# Substitutions in a nanobody against a Myroides phage integrase SAM-like domain-containing protein

The target is a phage integrase SAM-like domain-containing protein from Myroides, possibly a single domain of it.

Target sequence: MQITIPVPTYLKKYLCVKYGNIKHVSKRTSLGIYLLDLLETDFNPKEILPTTGDDAYILDLSEFYANTLGVSLNVAKINNISNYLDKIFREHLFEFILIHKERTGRELPAIREFLEYYSITENDFKYETLYRDYKRFKERNPIKKGTRKIKRP

Starting nanobody, numbered sequentially along the chain: QVQLVESGGGLVQAGGSLRLSCAVSGRTKLIQLLGWFRQAPGKEREFVATITWSDGSTLYADSVKGRFTISRDTAKNMVFLQMNSLKIEDTALYYCAVSWVLVSEEQQRRLNPHYWGQGTQVTVSS

Co-folded model of the target and the binder:
Amino acid sequence: MQITIPVPTYLKKYLCVKYGNIKHVSKRTSLGIYLLDLLETDFNPKEILPTTGDDAYILDLSEFYANTLGVSLNVAKINNISNYLDKIFREHLFEFILIHKERTGRELPAIREFLEYYSITENDFKYETLYRDYKRFKERNPIKKGTRKIKRP
Amino acid sequence: QVQLVESGGGLVQAGGSLRLSCAVSGRTKLIQLLGWFRQAPGKEREFVATITWSDGSTLYADSVKGRFTISRDTAKNMVFLQMNSLKIEDTALYYCAVSWVLVSEEQQRRLNPHYWGQGTQVTVSS
């Protein structure tokens, strides 16, 4: 079964580099376990956030899940998957910036390096939006003195 | 989101033919499956035919197989239903619908599509 996930272009570019053009969902990965759990849940999300952008990312599920999930799958679950994938992108980007700023003292070169690696342009993801969301991420995840995590893009 | 506009319905004599058209606009990159459904007065909505957007694979309800043909024009974002050898029992409101999910043939017969058109009336008279 293939499920089309509505995503903005920056997120499509990120996902295609990270997972390939189509993500095969399996229990072998933590992402696959989470996506299958979200798809199998019978609840309606309390809030359905509108997805932005006209792009699409494809998830591929086994025939077993096609027979089980096809009856209960709805637009709300698809939008929740899109929002979760966007959260993965944002956390990765912001942790990358934090680690590189701690090492080099510079945010802008780290931002450029990350976005260039994923071929994400200013038209795809505005710097003003990035800085606002990064500032909020820093407030929730303050860097402890003497503790360091190193993450790769 | 997605907008669907049906046309081509009307009054036709039994044994006649009609061609329904569906124009699809909006977020068309999300389309995986398109279909025709119908609802006769006092009956539940029923599956008629589906087409897979990417490869043109088709599925038909047993009641229309061999008489109806679904087709698509991906360049124009259009779906068609050619209805031949029409019967009085084909009288219904015909809906175009789209799904973001590509499912098995078994599940397509009971699919609840994500977007629906307003419908076009087909009336078959003796």
């Amino acid at each position: 079964m293939q499920i089309t996930i509505p995503v903005p272009t920056y997120l499509k570019k990120y996902l295609c580099v990270k997972y390939g053009n189509i993500k095969h969902v399996s229990k072998r990965t933590s992402l696959g376990i989470y996506l299958l759990d979200l798809l199998e849940t019978d609840f309606n999300p309390k809030e359905i956030l509108p997805t932005t952008g006209d792009d699409a990312y494809i998830l591929d599920l086994s025939e077993f899940y096609a027979n089980t999930l096809g009856v209960s799958l709805n637009v709300a679950k698809i939008n929740n998957i899109s929002n979760y994938l966007d959260k993965i992108f944002r956390e990765h980007l912001f942790e990358f910036i934090l680690i590189h700023k701690e090492r080099t003292g510079r945010e802008l070169p780290a931002i450029r390096e990350f976005l260039e690696y994923y071929s994400i342009t200013e038209n795809d993801f505005k710097y003003e939006t990035l800085y606002r969301d990064y500032k909020r991420f820093k407030e929730r995840n303050p860097i402890k003195k003497g503790t360091r995590k190193i993450k790769r893009p | 989101q997605v907008q669907l506009v049906e046309s081509g319905g009307g009054l036709v004599q039994a044994g006649g033919s009609l061609r329904l058209s569906c124009a699809v606009s909006g977020r068309t990159k999300l389309i995986q499956l398109l279909g025709w459904f119908r609802q006769a007065p006092g009956k539940e909505r029923e599956f008629v035919a589906t087409i897979t957007w990417s490869d043109g694979s088709t599925l038909y309800a047993d009641s229309v197989k061999g008489r109806f043909t679904i087709s698509r024009d991906t360049a124009k974002n259009m779906v068609f239903l050619q209805m031949n050898s029409l019967k009085i029992e084909d009288t219904a409101l015909y809906y175009c619908a789209v799904s973001w999910v590509l499912v098995s043939e078994e599940q397509q017969r009971r699919l609840n599509p994500h977007y629906w058109g307003q419908g076009t009336q087909v009336t078959v008279s003796s």

All structures and binding changes here are computational predictions, not experimental observations.

## Trial 1: W100P+H114N

The W100P+H114N mutant is predicted to bind far more avidly than the starting nanobody, and becomes the current lead. In CDR3, proline keeps the backbone hydrogen bonds to target T4 and rests against T4 and I78, whereas tryptophan covers target P6, V75 and I78. N114 trades histidine's contact with target V75 for a hydrogen bond to the target L73 backbone. Proline may stiffen the loop in a useful shape, but the two contributions cannot be separated here.

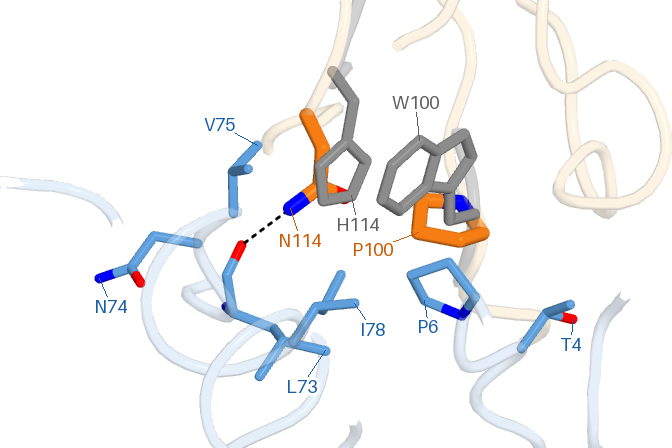
W100P+H114N near target T4, L73, V75 and I78, with old side chains gray, new ones orange and target residues blue. Throughout, dashed lines are the polar contacts of just the one model drawn; only those that persist from model to model count as bonds in the text.

## Trial 2: R27H+L30R+S104N

Owing to R27H+L30R+S104N, the modelled complex weakens sharply. In the current lead, CDR1 residue R27 hydrogen-bonds to target T51 and G53, L30 lies against target T4 and P6, and CDR3 residue S104 grazes target E63. The mutant cannot be placed reliably, so its contacts are unknown. Losing arginine's reach or putting a charge on a nonpolar contact could each be costly.

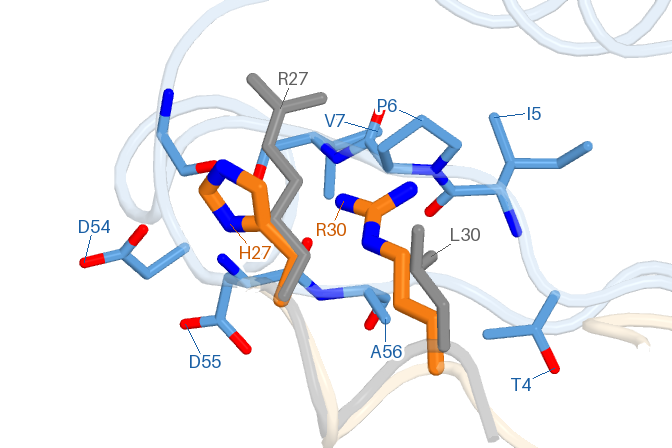
R27H+L30R overlaid on the earlier design's pose, near target T4, P6, G53 and D54.

## Trial 3: S104R

The predicted binding change for S104R is a large decrease. Where serine hardly reaches target E63, arginine lies against it, forms a salt bridge with it and hydrogen-bonds to target N67. Elsewhere, binder R27 loses its packing against target T51. These mostly attractive contacts do not explain the drop, so a new salt bridge is no guarantee of improvement.

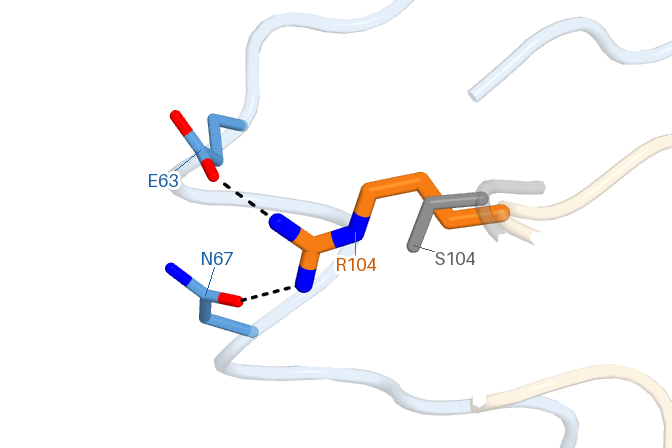
S104R beside target E63 and N67.

## Trial 4: K29S+S104G

The K29S+S104G mutant is expected to bind much less avidly than the current lead. No dependable binding arrangement emerges. Serine cannot reproduce the salt bridge from CDR1 residue K29 to target D55, and glycine may loosen CDR3 near target E63. Either could account for the loss.

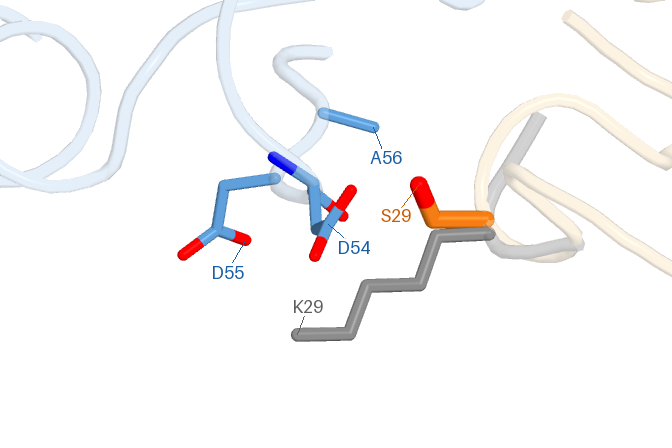
K29S overlaid on the earlier design's pose, near target D54, D55 and A56.

## Trial 5: Q32G+L102Y

With Q32G+L102Y, the predicted complex weakens greatly, and its geometry is uncertain. Glycine removes the CDR1 side chain that hydrogen-bonds to target T4. CDR3 residue L102 pairs with target Q2 through its backbone, which tyrosine could also do in principle, though the ring may be hard to accommodate.

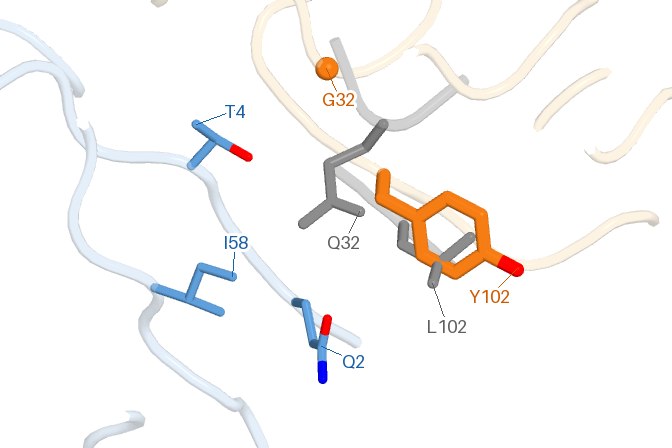
Q32G+L102Y beside target Q2, T4 and I58.

## Trial 6: L111K+Y115F

For L111K+Y115F, the computed change in binding is a steep fall. In the current lead's CDR3, L111 brushes target G70 and V71, while Y115 rests on target V75. The mutant has no trustworthy placement to compare. A lysine charge beside nonpolar V71 is a plausible liability, but this pair alone cannot separate it from the loss of the tyrosine hydroxyl.

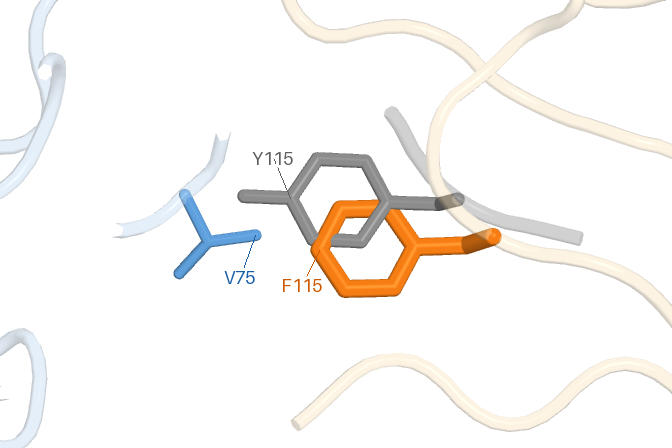
Y115F beside target V75.

## Trial 7: L30R+V101P+L102I

The L30R+V101P+L102I mutant is predicted to bind far less tightly than the current lead, and its position on the target is unresolved. Binder V101 ordinarily nestles against target M1, I3 and L73, between two residues that pair with the target's backbone. Proline there, followed by a branched isoleucine, might distort the pairing. L30R also brings a charge to the contact with target T4 and P6.

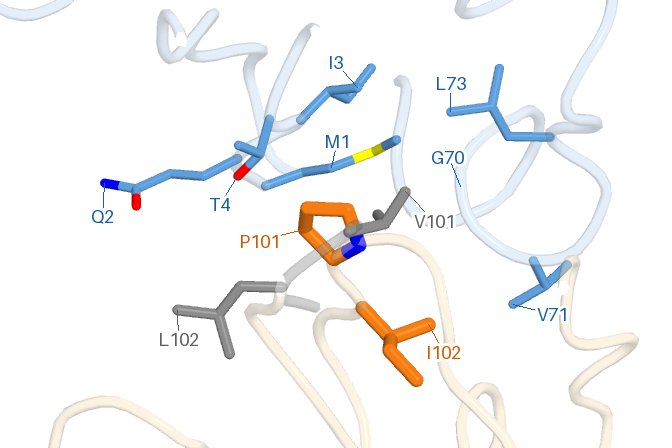
V101P+L102I overlaid on the earlier design's pose, near target M1, Q2, I3 and L73.

## Trial 8: Q32R+P100W+N114H

Owing to Q32R+P100W+N114H, the modelled complex becomes much weaker, with no reliable structure. Two of these substitutions undo trial 1, removing the proline against target T4 and the asparagine that bonds to target L73. Giving back that gain could be enough to explain the result, so the effect of arginine at binder position 32 stays unclear.

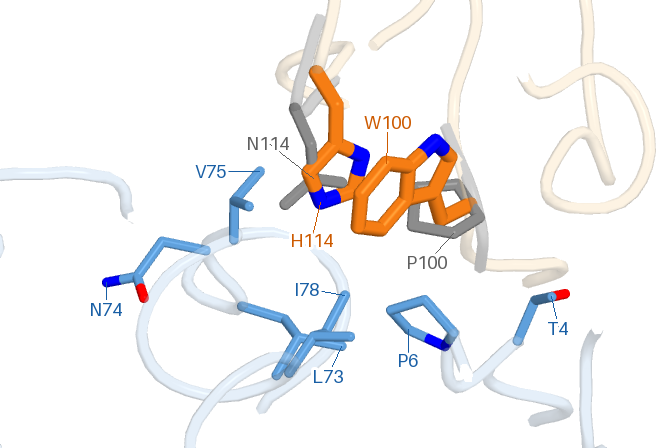
P100W+N114H near target T4, P6, L73, V75 and I78.

## Trial 9: V103A

The predicted effect of V103A is a decrease in binding. Valine in CDR3 sits against target M1, while alanine makes no lasting contact with the target. Trimming two methyl groups probably costs a small hydrophobic contact in this background.

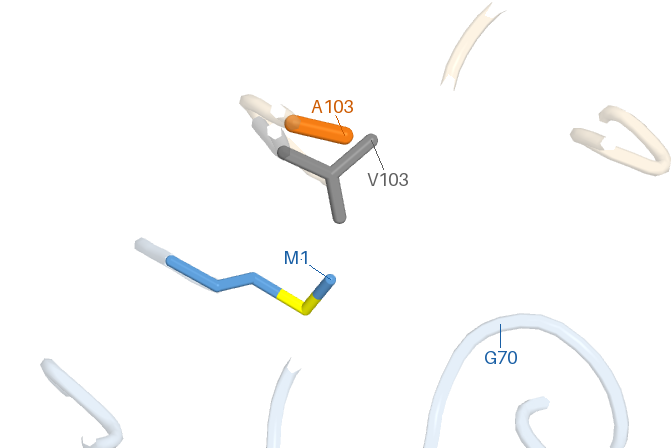
V103A near target M1 and G70.

## Trial 10: N114V

The N114V mutant is expected to bind more avidly than the current lead, and takes its place. Valine gives up the hydrogen bond to the target L73 backbone and settles among target L73, N74, V75 and I78. This largely nonpolar patch seems to reward a compact hydrophobic group more than a polar bond. Elsewhere, binder L30 gains contact with target I5 and S104 hydrogen-bonds to target E63, while V101 loses contact with target L73.

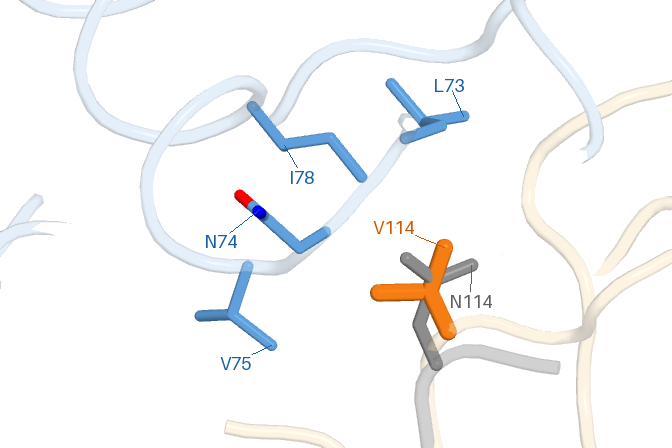
N114V beside target L73, N74, V75 and I78.

## Trial 11: L30V+V103A+Q107I

With L30V+V103A+Q107I, the predicted complex strengthens, and all three substitutions enter the current lead. V30 keeps contact with target P6 but gives up T4 and I5, and A103 now reaches target M1. In CDR3, I107 lies along the target helix at E63 and A66, where glutamine touches only A66. Binder L111 also gains packing against target V71, while R27 loses contact with target P6.

Since V103A alone is unfavorable in trial 9, it may be a passenger here. Isoleucine's broader contact is a plausible source of the gain, but no variant isolates it.

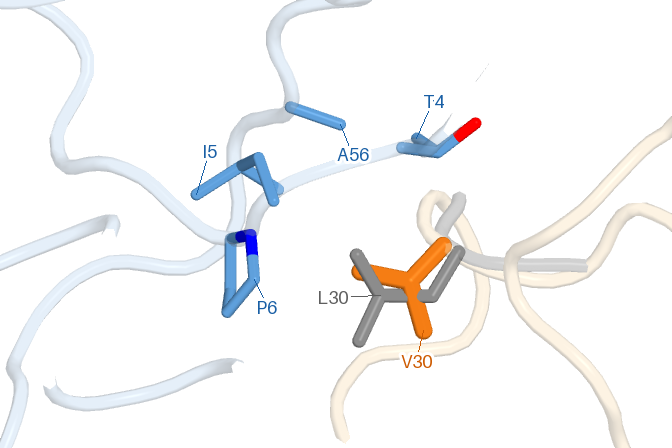
L30V near target T4, I5, P6 and A56.

## Trial 12: R27E+P100L+S104Y

The computed binding change for R27E+P100L+S104Y is a large decrease, and the mutant finds no convincing fit. Glutamate cannot donate arginine's hydrogen bonds to the target T51 and G53 backbone, and may be repelled by nearby target D54 and D55. Leucine removes proline's constraint beside target T4, while bulky tyrosine replaces the serine bonded to target E63. Any of these could contribute.

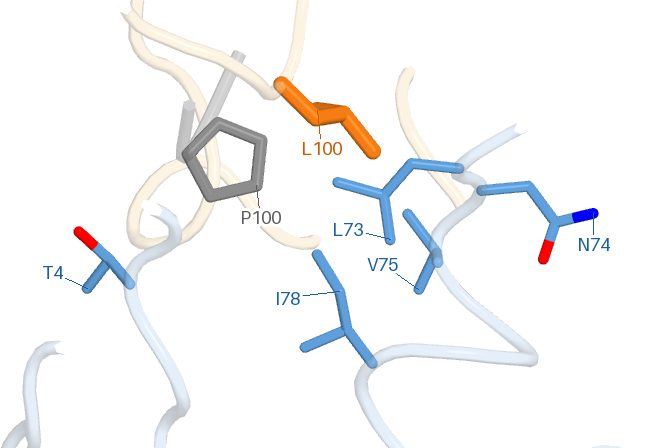
P100L near target T4, L73, V75 and I78.

## Trial 13: Y115F

The Y115F mutant is predicted to bind about as well as the current lead, which keeps its tyrosine. Phenylalanine retains the contact with target V75 and adds I78, while binder R27 shifts its contacts around target P6, T51 and T52. The hydroxyl appears dispensable. That points toward L111K as the trouble in trial 6, although the background has since changed.

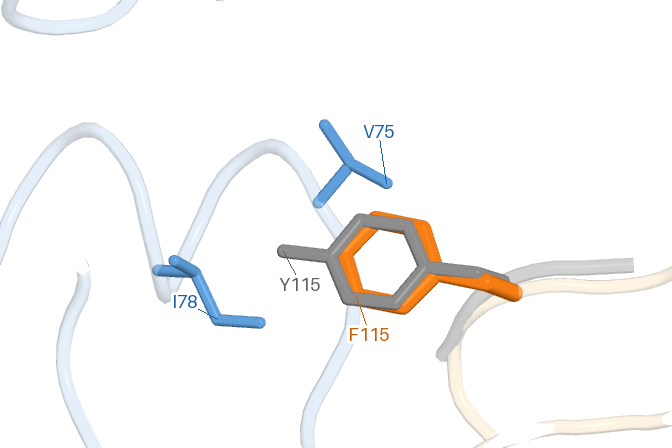
Y115F beside target V75 and I78.

## Trial 14: A103N

Owing to A103N, the modelled complex weakens substantially. Asparagine still touches target M1, and binder V30 gains contact with target T4. However, S104 loses its hydrogen bonds to target E63, and I107 no longer rests on that residue. A polar amide at position 103 may displace the neighboring stretch of CDR3 from the target helix.

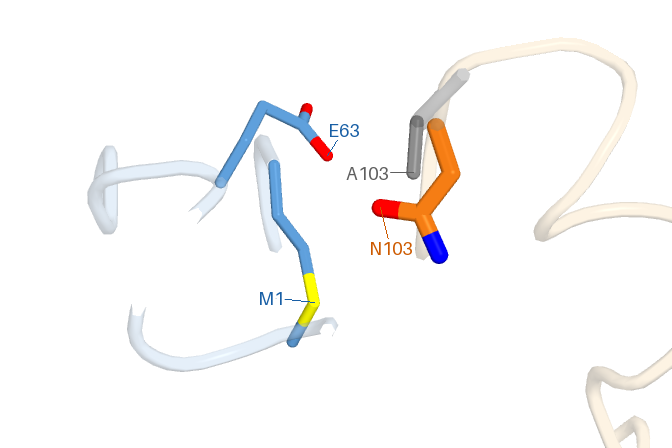
A103N near target M1 and E63.

## Trial 15: Q32N+P100L+L102S

For Q32N+P100L+L102S, predicted binding drops sharply. N32 still hydrogen-bonds to target T4, and the backbone pairing with target T4 and Q2 survives. L100, though, loses proline's other contacts with T4 and leans on target I78 instead. Also gone are binder K29's salt bridge to target D55, R27's packing against target T51 and V101's against target I3. The scattered losses suggest a shifted fit, with no single substitution clearly responsible.

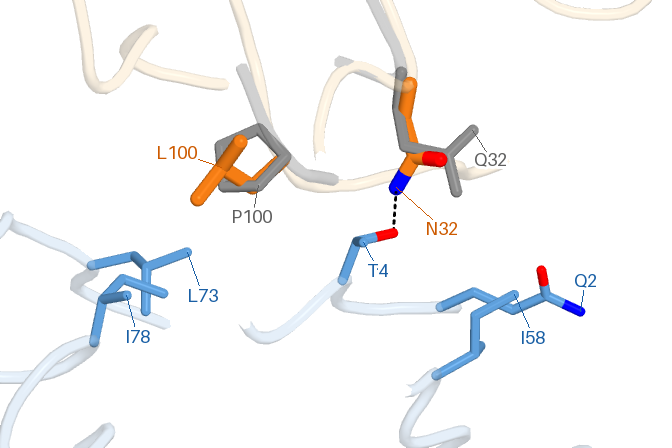
Q32N+P100L near target Q2, T4, I58 and I78.

## Trial 16: P100A

The P100A mutant is expected to bind less avidly than the current lead. Alanine keeps the backbone pairing with target T4, but loses the additional hydrogen bond and the packing against that residue. This single substitution supports a role for proline itself, whose ring probably supplies both contact surface and a well-positioned backbone.

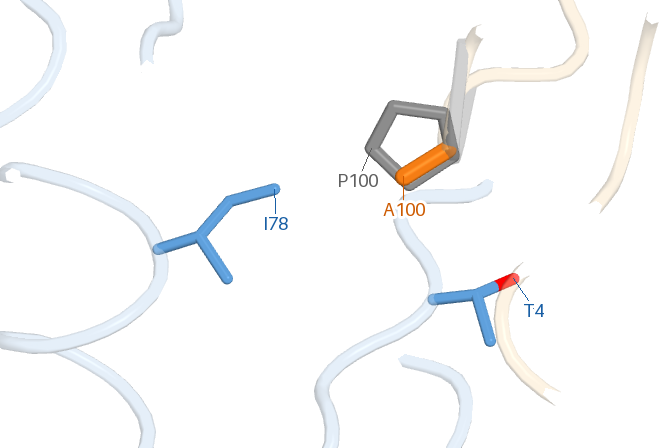
P100A beside target T4 and I78.

## Trial 17: S104L

With S104L, the predicted complex becomes far weaker. Leucine only skims target E63, losing serine's hydrogen bonds to it. Binder I107, V101 and R110 lose their respective contacts with target E63, I3 and N67, although Q108 picks up a bond to N67. Together with S104R, this suggests that a large side chain here disturbs the seating of CDR3, whether charged or nonpolar.

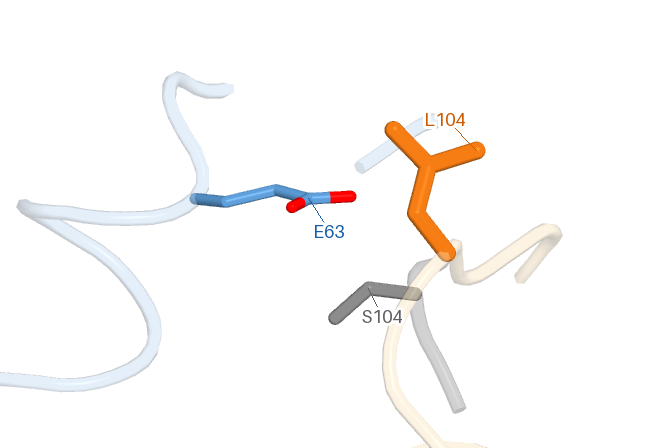
S104L beside target E63.

## The final design and what this target wants

The best design is the one from trial 11, which carries L30V+W100P+V103A+Q107I+H114V relative to the start. It is predicted to bind far better than the starting nanobody, and its interface is modelled with confidence.

Final sequence: QVQLVESGGGLVQAGGSLRLSCAVSGRTKVIQLLGWFRQAPGKEREFVATITWSDGSTLYADSVKGRFTISRDTAKNMVFLQMNSLKIEDTALYYCAVSPVLASEEIQRRLNPVYWGQGTQVTVSS

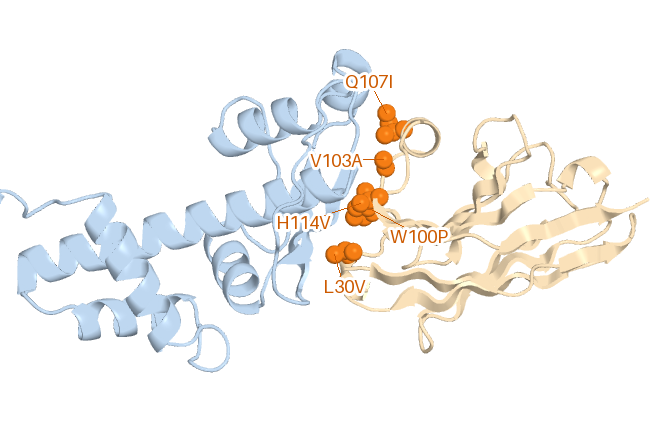
The whole final complex, with the target pale blue, the binder pale orange and side chains that differ from the start as orange spheres.

The predictions favor a CDR3 that pairs with the target's N-terminal strand, through the backbones of binder P100 and L102 at target T4 and Q2. Proline is preferred over alanine at 100. Small nonpolar side chains at 101 and 103 cover target I3 and M1.

Along the target helix, the favored design uses a small hydrogen-bonding serine at 104 for target E63, supported by I107 against target E63 and A66 and by R110 at target N67. The target's V71 to V75 stretch appears to suit hydrophobic partners: leucine at 111, valine at 114 and an aromatic ring at 115, with or without its hydroxyl.

In CDR1, V30 covers target P6, while R27, K29 and Q32 make polar contacts with target T51 and G53, D55, and T4, respectively. Those three polar residues look worth keeping, although they are only ever changed alongside other positions.

The predictions argue most directly against bulk at 104 and asparagine at 103. With less certainty, they also disfavor charges at 30 or 111, large side chains at 100 and proline at 101.